# Substitutions in a minibinder against UniProt Q56419

The target was the protein with UniProt accession Q56419.

Target sequence: MEGRTLEEVQEEVFKRHGVLVPKKELEDLAKALEEAGLLLTEKVEARLKEEEEKLKRERPMRLAGLSYPEGEREARAFLEAFRASYPGEGEEARVLLMPHLEPSRVPEVYGAALAALEKTPPPERIYLVGVAHRPLKEKAAALPVPFQTPFGPALPDLPALQALDALLPFELFNTPLAFREEHSLELPLFFLKGRFPEARVLPLLVARRSPELGEALKVVLRDFPGLLVLAVDLSHVGPRFGDTPLTRTLAEEARRRDLGFLERLAEGEPEAALAFLGANPTRIDGVEVVASLLPLLRERKGKVLAHRLDLEAPTLSAVGAGTLVL

Starting binder sequence: SPIEELKRLIEEAIRLAQEGREEEILEALKEAIKILIENGASPEEVAEIAFRAAMLLVRRGAPPELILRLVKEVARAAEEAGASRETVQRIAIEAYERIREEVG

Predicted complex (target, then binder):
Amino acid sequence: MEGRTLEEVQEEVFKRHGVLVPKKELEDLAKALEEAGLLLTEKVEARLKEEEEKLKRERPMRLAGLSYPEGEREARAFLEAFRASYPGEGEEARVLLMPHLEPSRVPEVYGAALAALEKTPPPERIYLVGVAHRPLKEKAAALPVPFQTPFGPALPDLPALQALDALLPFELFNTPLAFREEHSLELPLFFLKGRFPEARVLPLLVARRSPELGEALKVVLRDFPGLLVLAVDLSHVGPRFGDTPLTRTLAEEARRRDLGFLERLAEGEPEAALAFLGANPTRIDGVEVVASLLPLLRERKGKVLAHRLDLEAPTLSAVGAGTLVL
Amino acid sequence: SPIEELKRLIEEAIRLAQEGREEEILEALKEAIKILIENGASPEEVAEIAFRAAMLLVRRGAPPELILRLVKEVARAAEEAGASRETVQRIAIEAYERIREEVG
């Protein structure tokens, strides 16, 4: 009934068909349509509440059997195969930048991360900072629950998470549903848990630049030492990302942009790295993470271990991935 | 007066600490924080009150979890009283730092 009164509809039906439909029948129809819409809304809301309650207890694997093996024995063999795809040696990391792109697309980049972990003393905890692909209620969020892996649950570092929450001017535990399918945590975590099975984890997401997160983490990392991991991808170019079709020239520009960014980070100059990207940093996945964590990246020198611009021929697009130790 | 009300809240927090009534200390602290913010206290002054309240709990053997909760409640009270997010964070970090320096 597009803005008509029920009485107007009744009159129109009478004019056209010679039948007076009782007002009650029209009211019953309108009520039935409203109730159906309300029931659909209630069903969606109930499902979302159920998923949130599950996420208050644990975060299950979503990519087992798709991006990595489900079984522990096969998962360990998978790790070793990825390490072998990178022939170089790593370096000790206090900060590790690694991708969250599908592992099979950039095997040597993940292999370089594994090589760095081999040189890194087992940390008590890992600060795993990914990129939110779903909206958050705040600029950043955490989920203080076990994350399942083929190597067993990655347990949360509850004291460190509580300290981090206490030092933020917003509620850190704000958007559980954003973690449900978040591959930027799950994919790196598989590799990290495989190499450091005893480390606890702080699973963090950044949606938008949060200087407050960087200030709080500077204090928390001092008092709760651990490995800081930036789980970020680099350039996103081509039609899949709203750009013109990828050409050889555009691919080389993207590669130079990725390497120039990583090299400036490796010089301990994160502000210069951001400025190098120019006025529109949205072309690199990890910009918001780096911009949030400036206090933790300044004056920390390191090395770029690997980079690949992964070409997607069917979509004429590409995604960059790198491994940086600081 | 605001000064007299602050003195009353401080004295009450000391009495509650002697009686082991930790939740009521937190409530008195939150009220004191709001009064301080509403009357233009600096972040350092607010953090000092938070630090002193924390030490009442620490001396009675309060676990680290309760002390971190105290810092979070101070931040919440400051925000509720109208402090900017920058000021709220400054208060929380300053209080935390003073507590950590005192207890190691």

All structures, and the judgments of binding drawn from them, were computed rather than measured.

## Variant 1: A28K+E65R

Binder A28, in helix 2, had no steady contact with the target, while E65, in helix 4, made a backbone hydrogen bond to target Q162. The variant scored far below the starting design, which remained the running best. R65 kept the bond, as expected for a main-chain interaction, and K28 found no partner. The contacts did not explain the drop.

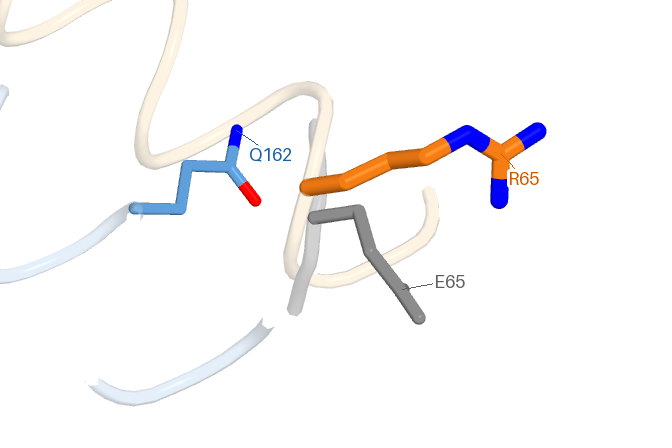
E65R beside target Q162, with the old side chain in gray, the new one in orange and the target residue in blue. Here and below, any dashes link polar atoms that lie close in one sampled model; the text follows the consensus of the predictions, so the two can differ.

## Variant 2: L6A+A28K+V71I

Binder V71, in helix 4, rested against target A166, whereas binder L6 (helix 1) and A28 lay outside the interface. This combination scored slightly above the starting design and became the running best. I71 still met target A166, and the other two positions stayed out of contact. Isoleucine's extra carbon may have fitted better against the small alanine, but no substitution could be credited alone.

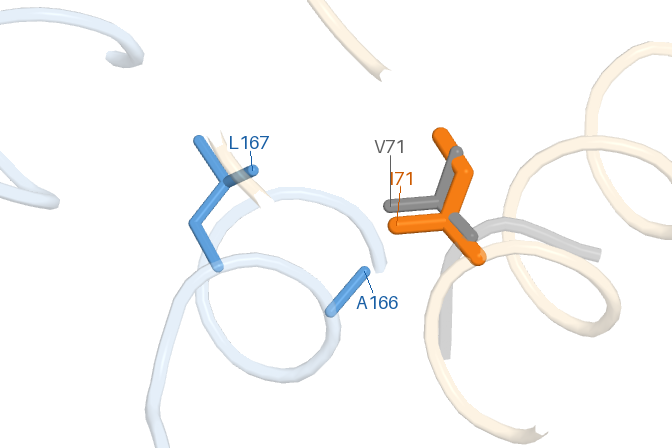
V71I with target A166 and L167.

## Variant 3: A13L+A17L+L56E

None of the replaced binder residues, A13 and A17 in helix 1 and L56 in helix 3, had a regular partner on the target. The variant scored level with the running best and was set aside. The new side chains made no contacts either. Elsewhere, binder A92 lost its contact with target L167, apparently at little net cost.

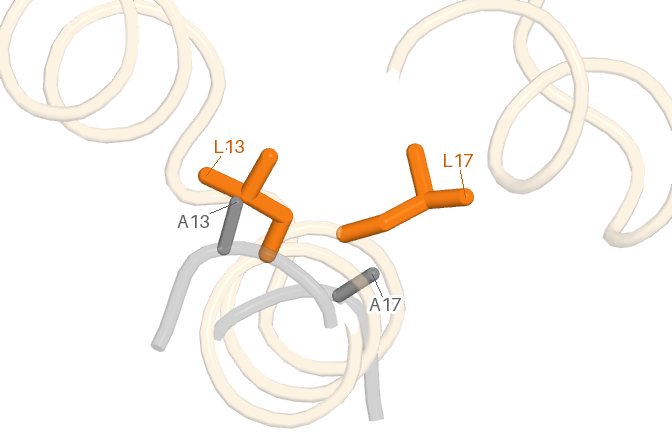
A13L+A17L, with the old binder superimposed on the new pose and no target residue near enough to draw.

## Variant 4: R76A+Q89F+A92V+Y96N+R100W

Binder R76, in helix 4, formed a salt bridge with target E171. In helix 5, Q89 hydrogen-bonded to the backbone of target L167 and E212 and lay against target P169 and E212, while A92 touched target L167. Y96 covered target L167, V219 and D223, also hydrogen-bonding to the aspartate. R100 paired with target D223, close to the like charge of target R222.

The variant scored far below the running best and was discarded. It could not be placed reliably on the target, so no new contacts could be assigned. Removing so many charged and hydrogen-bonding groups probably undid the interface, although the share of each substitution was unknown.

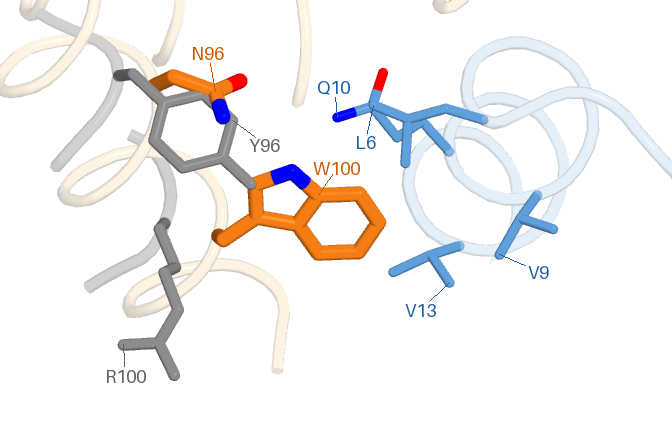
R100W+Y96N, with the old binder superimposed on the new pose and target L6, V9, Q10 and V13 drawn.

## Variant 5: I71Y+R76N+Q89V+A92F

Binder I71 and A92 touched target A166 and L167, respectively, while R76 paired with target E171 and Q89 bonded to the target backbone. With all four replaced, the design scored far below the running best and was dropped. Its position on the target was uncertain. The aromatic rings may have crowded sites suited to smaller groups. In addition, asparagine lacks arginine's charge, and a valine side chain cannot form hydrogen bonds.

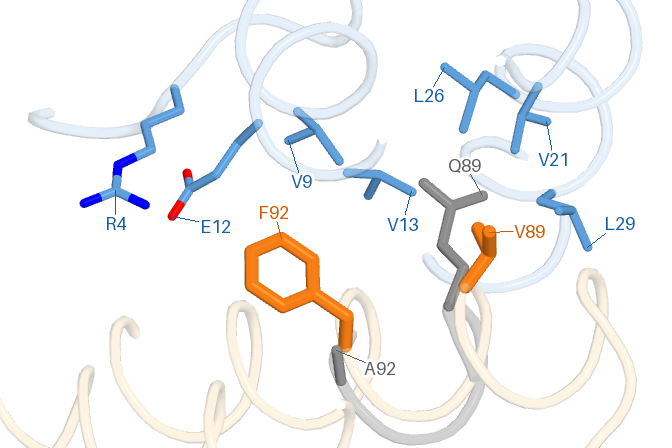
Q89V+A92F, with the old binder superimposed on the new pose, near target residues including V9, V13, V21 and L26.

## Variant 6: I25L+A53L+L56E+L57F+L68Y

Binder L68, in helix 4, lay against target Q162 and A163. Binder I25 (helix 2) and A53, L56 and L57 (helix 3) made no lasting target contact. The variant scored slightly above the running best, and all five substitutions were carried forward. Y68 kept leucine's partners, the other four positions gained none, and binder E65 lost its bond to target Q162. The small gain could have come from the broader ring or from repacking within the binder.

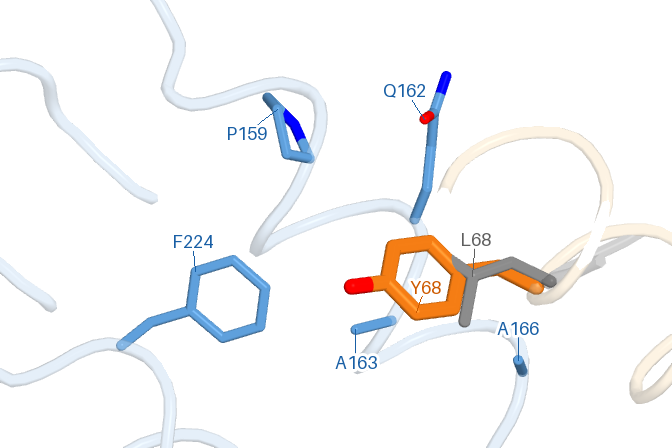
L68Y with target P159, Q162, A163, A166 and F224.

## Variant 7: E22L+I49M+Y68L

Binder Y68 touched target Q162 and A163, while E22 (helix 2) and I49 (helix 3) of the binder were outside the interface. The result scored about the same as the running best, which was retained. L68 met the same two target residues, and binder E65 regained its backbone bond to target Q162. Leucine with that bond seemed roughly equivalent to tyrosine without it.

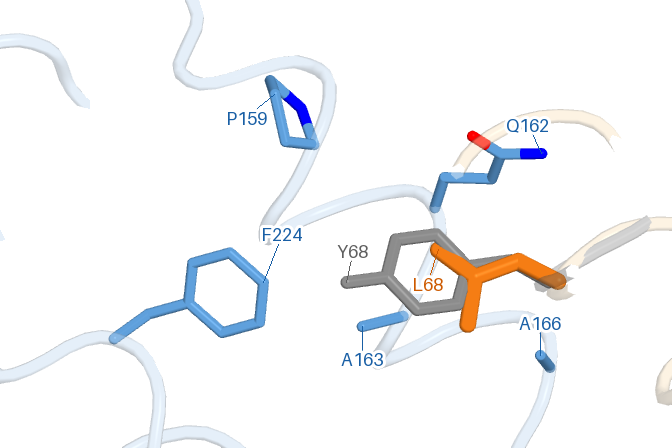
Y68L with target P159, Q162, A163, A166 and F224.

## Variant 8: E65R+Y68L

Binder E65 and Y68 both leaned on target Q162, and the tyrosine also reached target A163. The pair of substitutions scored on a par with the running best and was not adopted. R65 made the backbone bond to target Q162, and L68 touched target Q162, A163 and A166. Arginine was tolerated here, suggesting that the drop in variant 1 depended on the surrounding sequence.

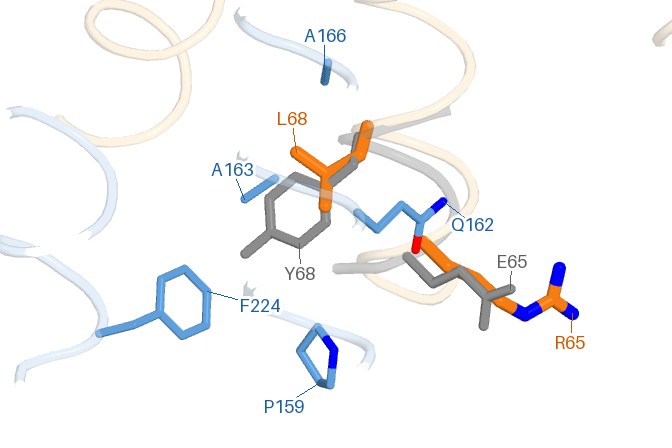
Y68L+E65R with target P159, Q162, A163, A166 and F224.

## Variant 9: A75G

Binder A75 sat in helix 4, next to R76, without a steady target contact of its own. Glycine there scored clearly above the running best, and this design took its place. G75 made no contact either, although binder Y68 now also reached target P159. This gain belonged to a single substitution. Glycine usually destabilizes a helix, but losing the methyl group may have let the helices settle differently against the target.

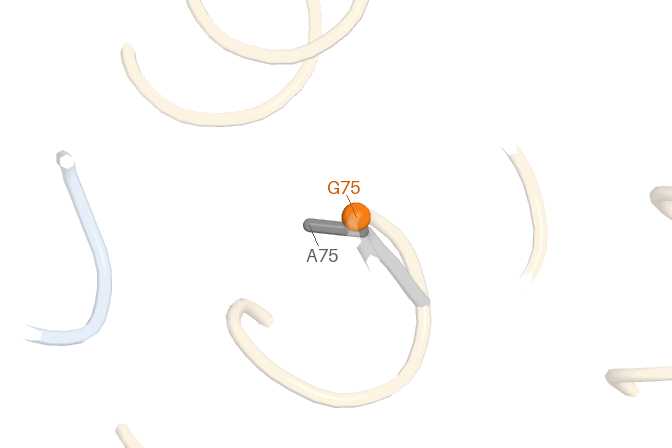
A75G, with no target residue near enough to draw.

## Variant 10: Y68L+G75A+Q89L

Binder Y68 spanned target P159, Q162 and A163, G75 had no partner, and Q89 bonded to the backbone of target L167 and E212. The variant scored far below the running best and was rejected. No dependable binding arrangement was predicted. Because L68 and A75 had coexisted in well-placed designs, Q89L was the likeliest cause, though it was not tested alone. Leucine resembles glutamine in size but lacks the amide that made those bonds.

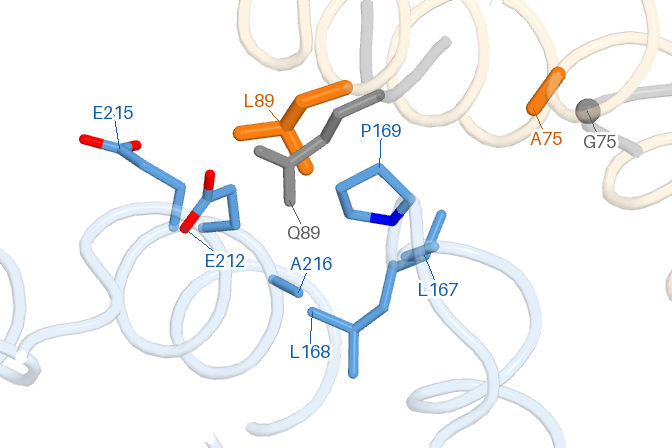
Q89L+G75A with target L167, L168, P169, E212, E215 and A216.

## Variant 11: Y68L+V88A+Q89W

Alongside the change at binder Y68, this variant replaced V88 and Q89, helix 5 neighbors that both rested on target P169. It scored far below the running best, which stood unchanged.

W89 kept a bond to the backbone of target L167 and touched target P169, E212 and E215, but the bond to target E212 was gone. A88 no longer reached the target, and binder A92 lost target L167. L68 met target Q162, A163 and A166. The bulky indole probably could not make up for glutamine's bridge between two target segments and valine's nonpolar contact.

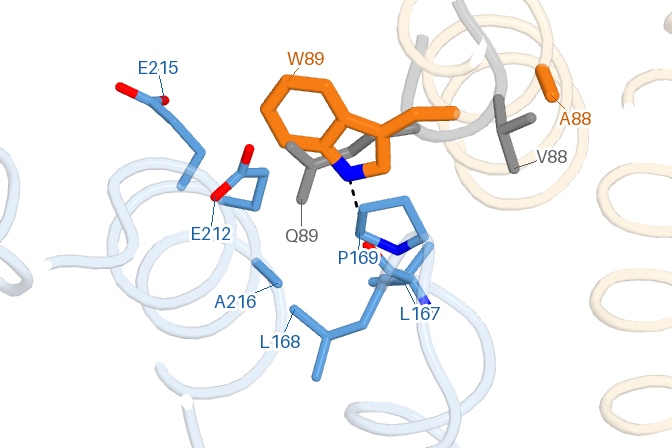
Q89W+V88A with target L167, L168, P169, E212, E215 and A216.

## Variant 12: Y68L+G75A+R76Y

Along binder helix 4, Y68 touched target P159, Q162 and A163, G75 made no contact, and R76 formed its salt bridge with target E171. The variant scored below the running best and was not kept. Y76 lay against target E171 and hydrogen-bonded to its side chain and backbone. L68 touched target Q162, A163 and A166, while binder I71 lost target A166.

Neutral hydrogen bonds may have been a poor exchange for a charge pair. However, A75, still without a partner, reversed the favorable change of variant 9 and could itself have explained the decline.

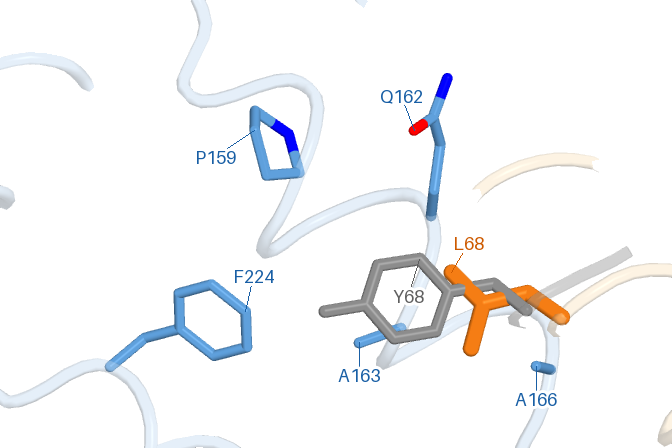
Y68L among target P159, Q162, A163, A166 and F224.

## Variant 13: Y68S

Serine replaced the binder ring that lay across target P159, Q162 and A163. The design scored level with the running best, so tyrosine stayed. S68 touched only target Q162, and binder I93 lost its contact with target L167. That so small a residue sufficed suggested that the ring contributed little to predicted binding.

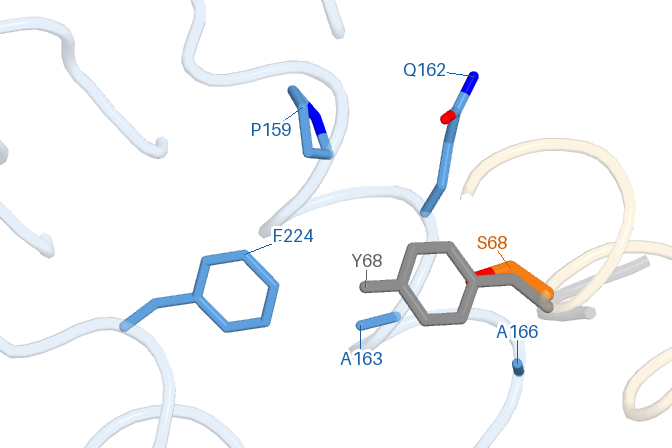
Y68S with target P159, Q162, A163, A166 and F224.

## Variant 14: E22L+I49M+Y68L

The substitutions of variant 7 recurred, now alongside G75. Binder E22 and I49 had no target partners, and Y68 touched target P159, Q162 and A163. The variant scored about even with the running best and did not replace it. L22 and M49 stayed out of contact, while L68 exchanged target P159 for target A166, again consistent with a tolerant position.

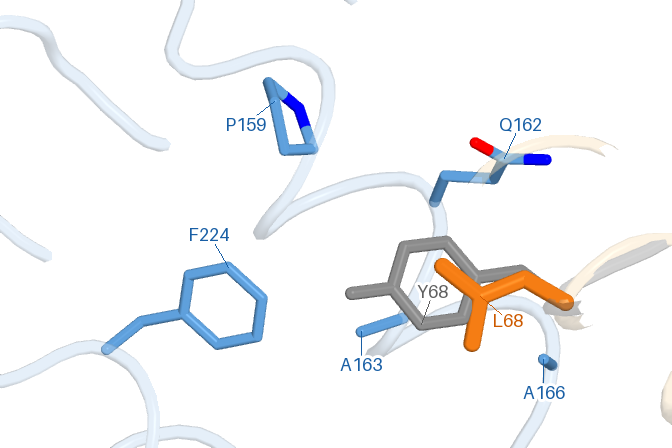
Y68L beside target P159, Q162, A163, A166 and F224.

## L6A+I25L+A28K+A53L+L56E+L57F+L68Y+V71I+A75G

The best design overall was variant 9, which also carried the substitutions of variants 2 and 6. It scored far above the starting design, and its interface was predicted with confidence.

Final binder sequence: SPIEEAKRLIEEAIRLAQEGREEELLEKLKEAIKILIENGASPEEVAEIAFRLAMEFVRRGAPPELIYRLIKEVGRAAEEAGASRETVQRIAIEAYERIREEVG

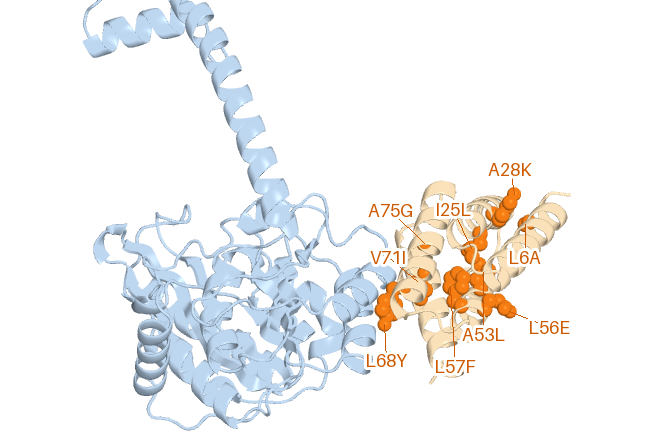
The final complex, with the target in pale blue, the binder in pale orange and side chains that differ from the start as orange spheres.

The predictions favored an interface carried by binder helices 4 and 5, with basic side chains facing target acids. Binder K72 paired with target D165 and bonded to the backbone of target D165, L168 and F170. Binder R76, R85 and R100 met target E171, E138 and D223, respectively, while binder E97 supplied an acid for target R222. Nonpolar contacts joined binder I71 to target A166, binder V88 to target P169, and binder A92 and I93 to target L167. Binder Y96 offered a ring to target L167 and V219 and a hydrogen bond to target D223. Positions 72, 85, 93 and 97 were never varied, so their roles rested on modelled contacts alone.

The predictions also favored glycine at binder position 75 and glutamine at 89, whereas position 68 accepted tyrosine, leucine or serine. The changes to avoid were hydrophobic replacements of binder Q89, loss of charge at 76 or 100, larger residues at 92 and smaller ones at 88 or 96. Every variant containing one of these scored below the running best, although each was tested only in combination.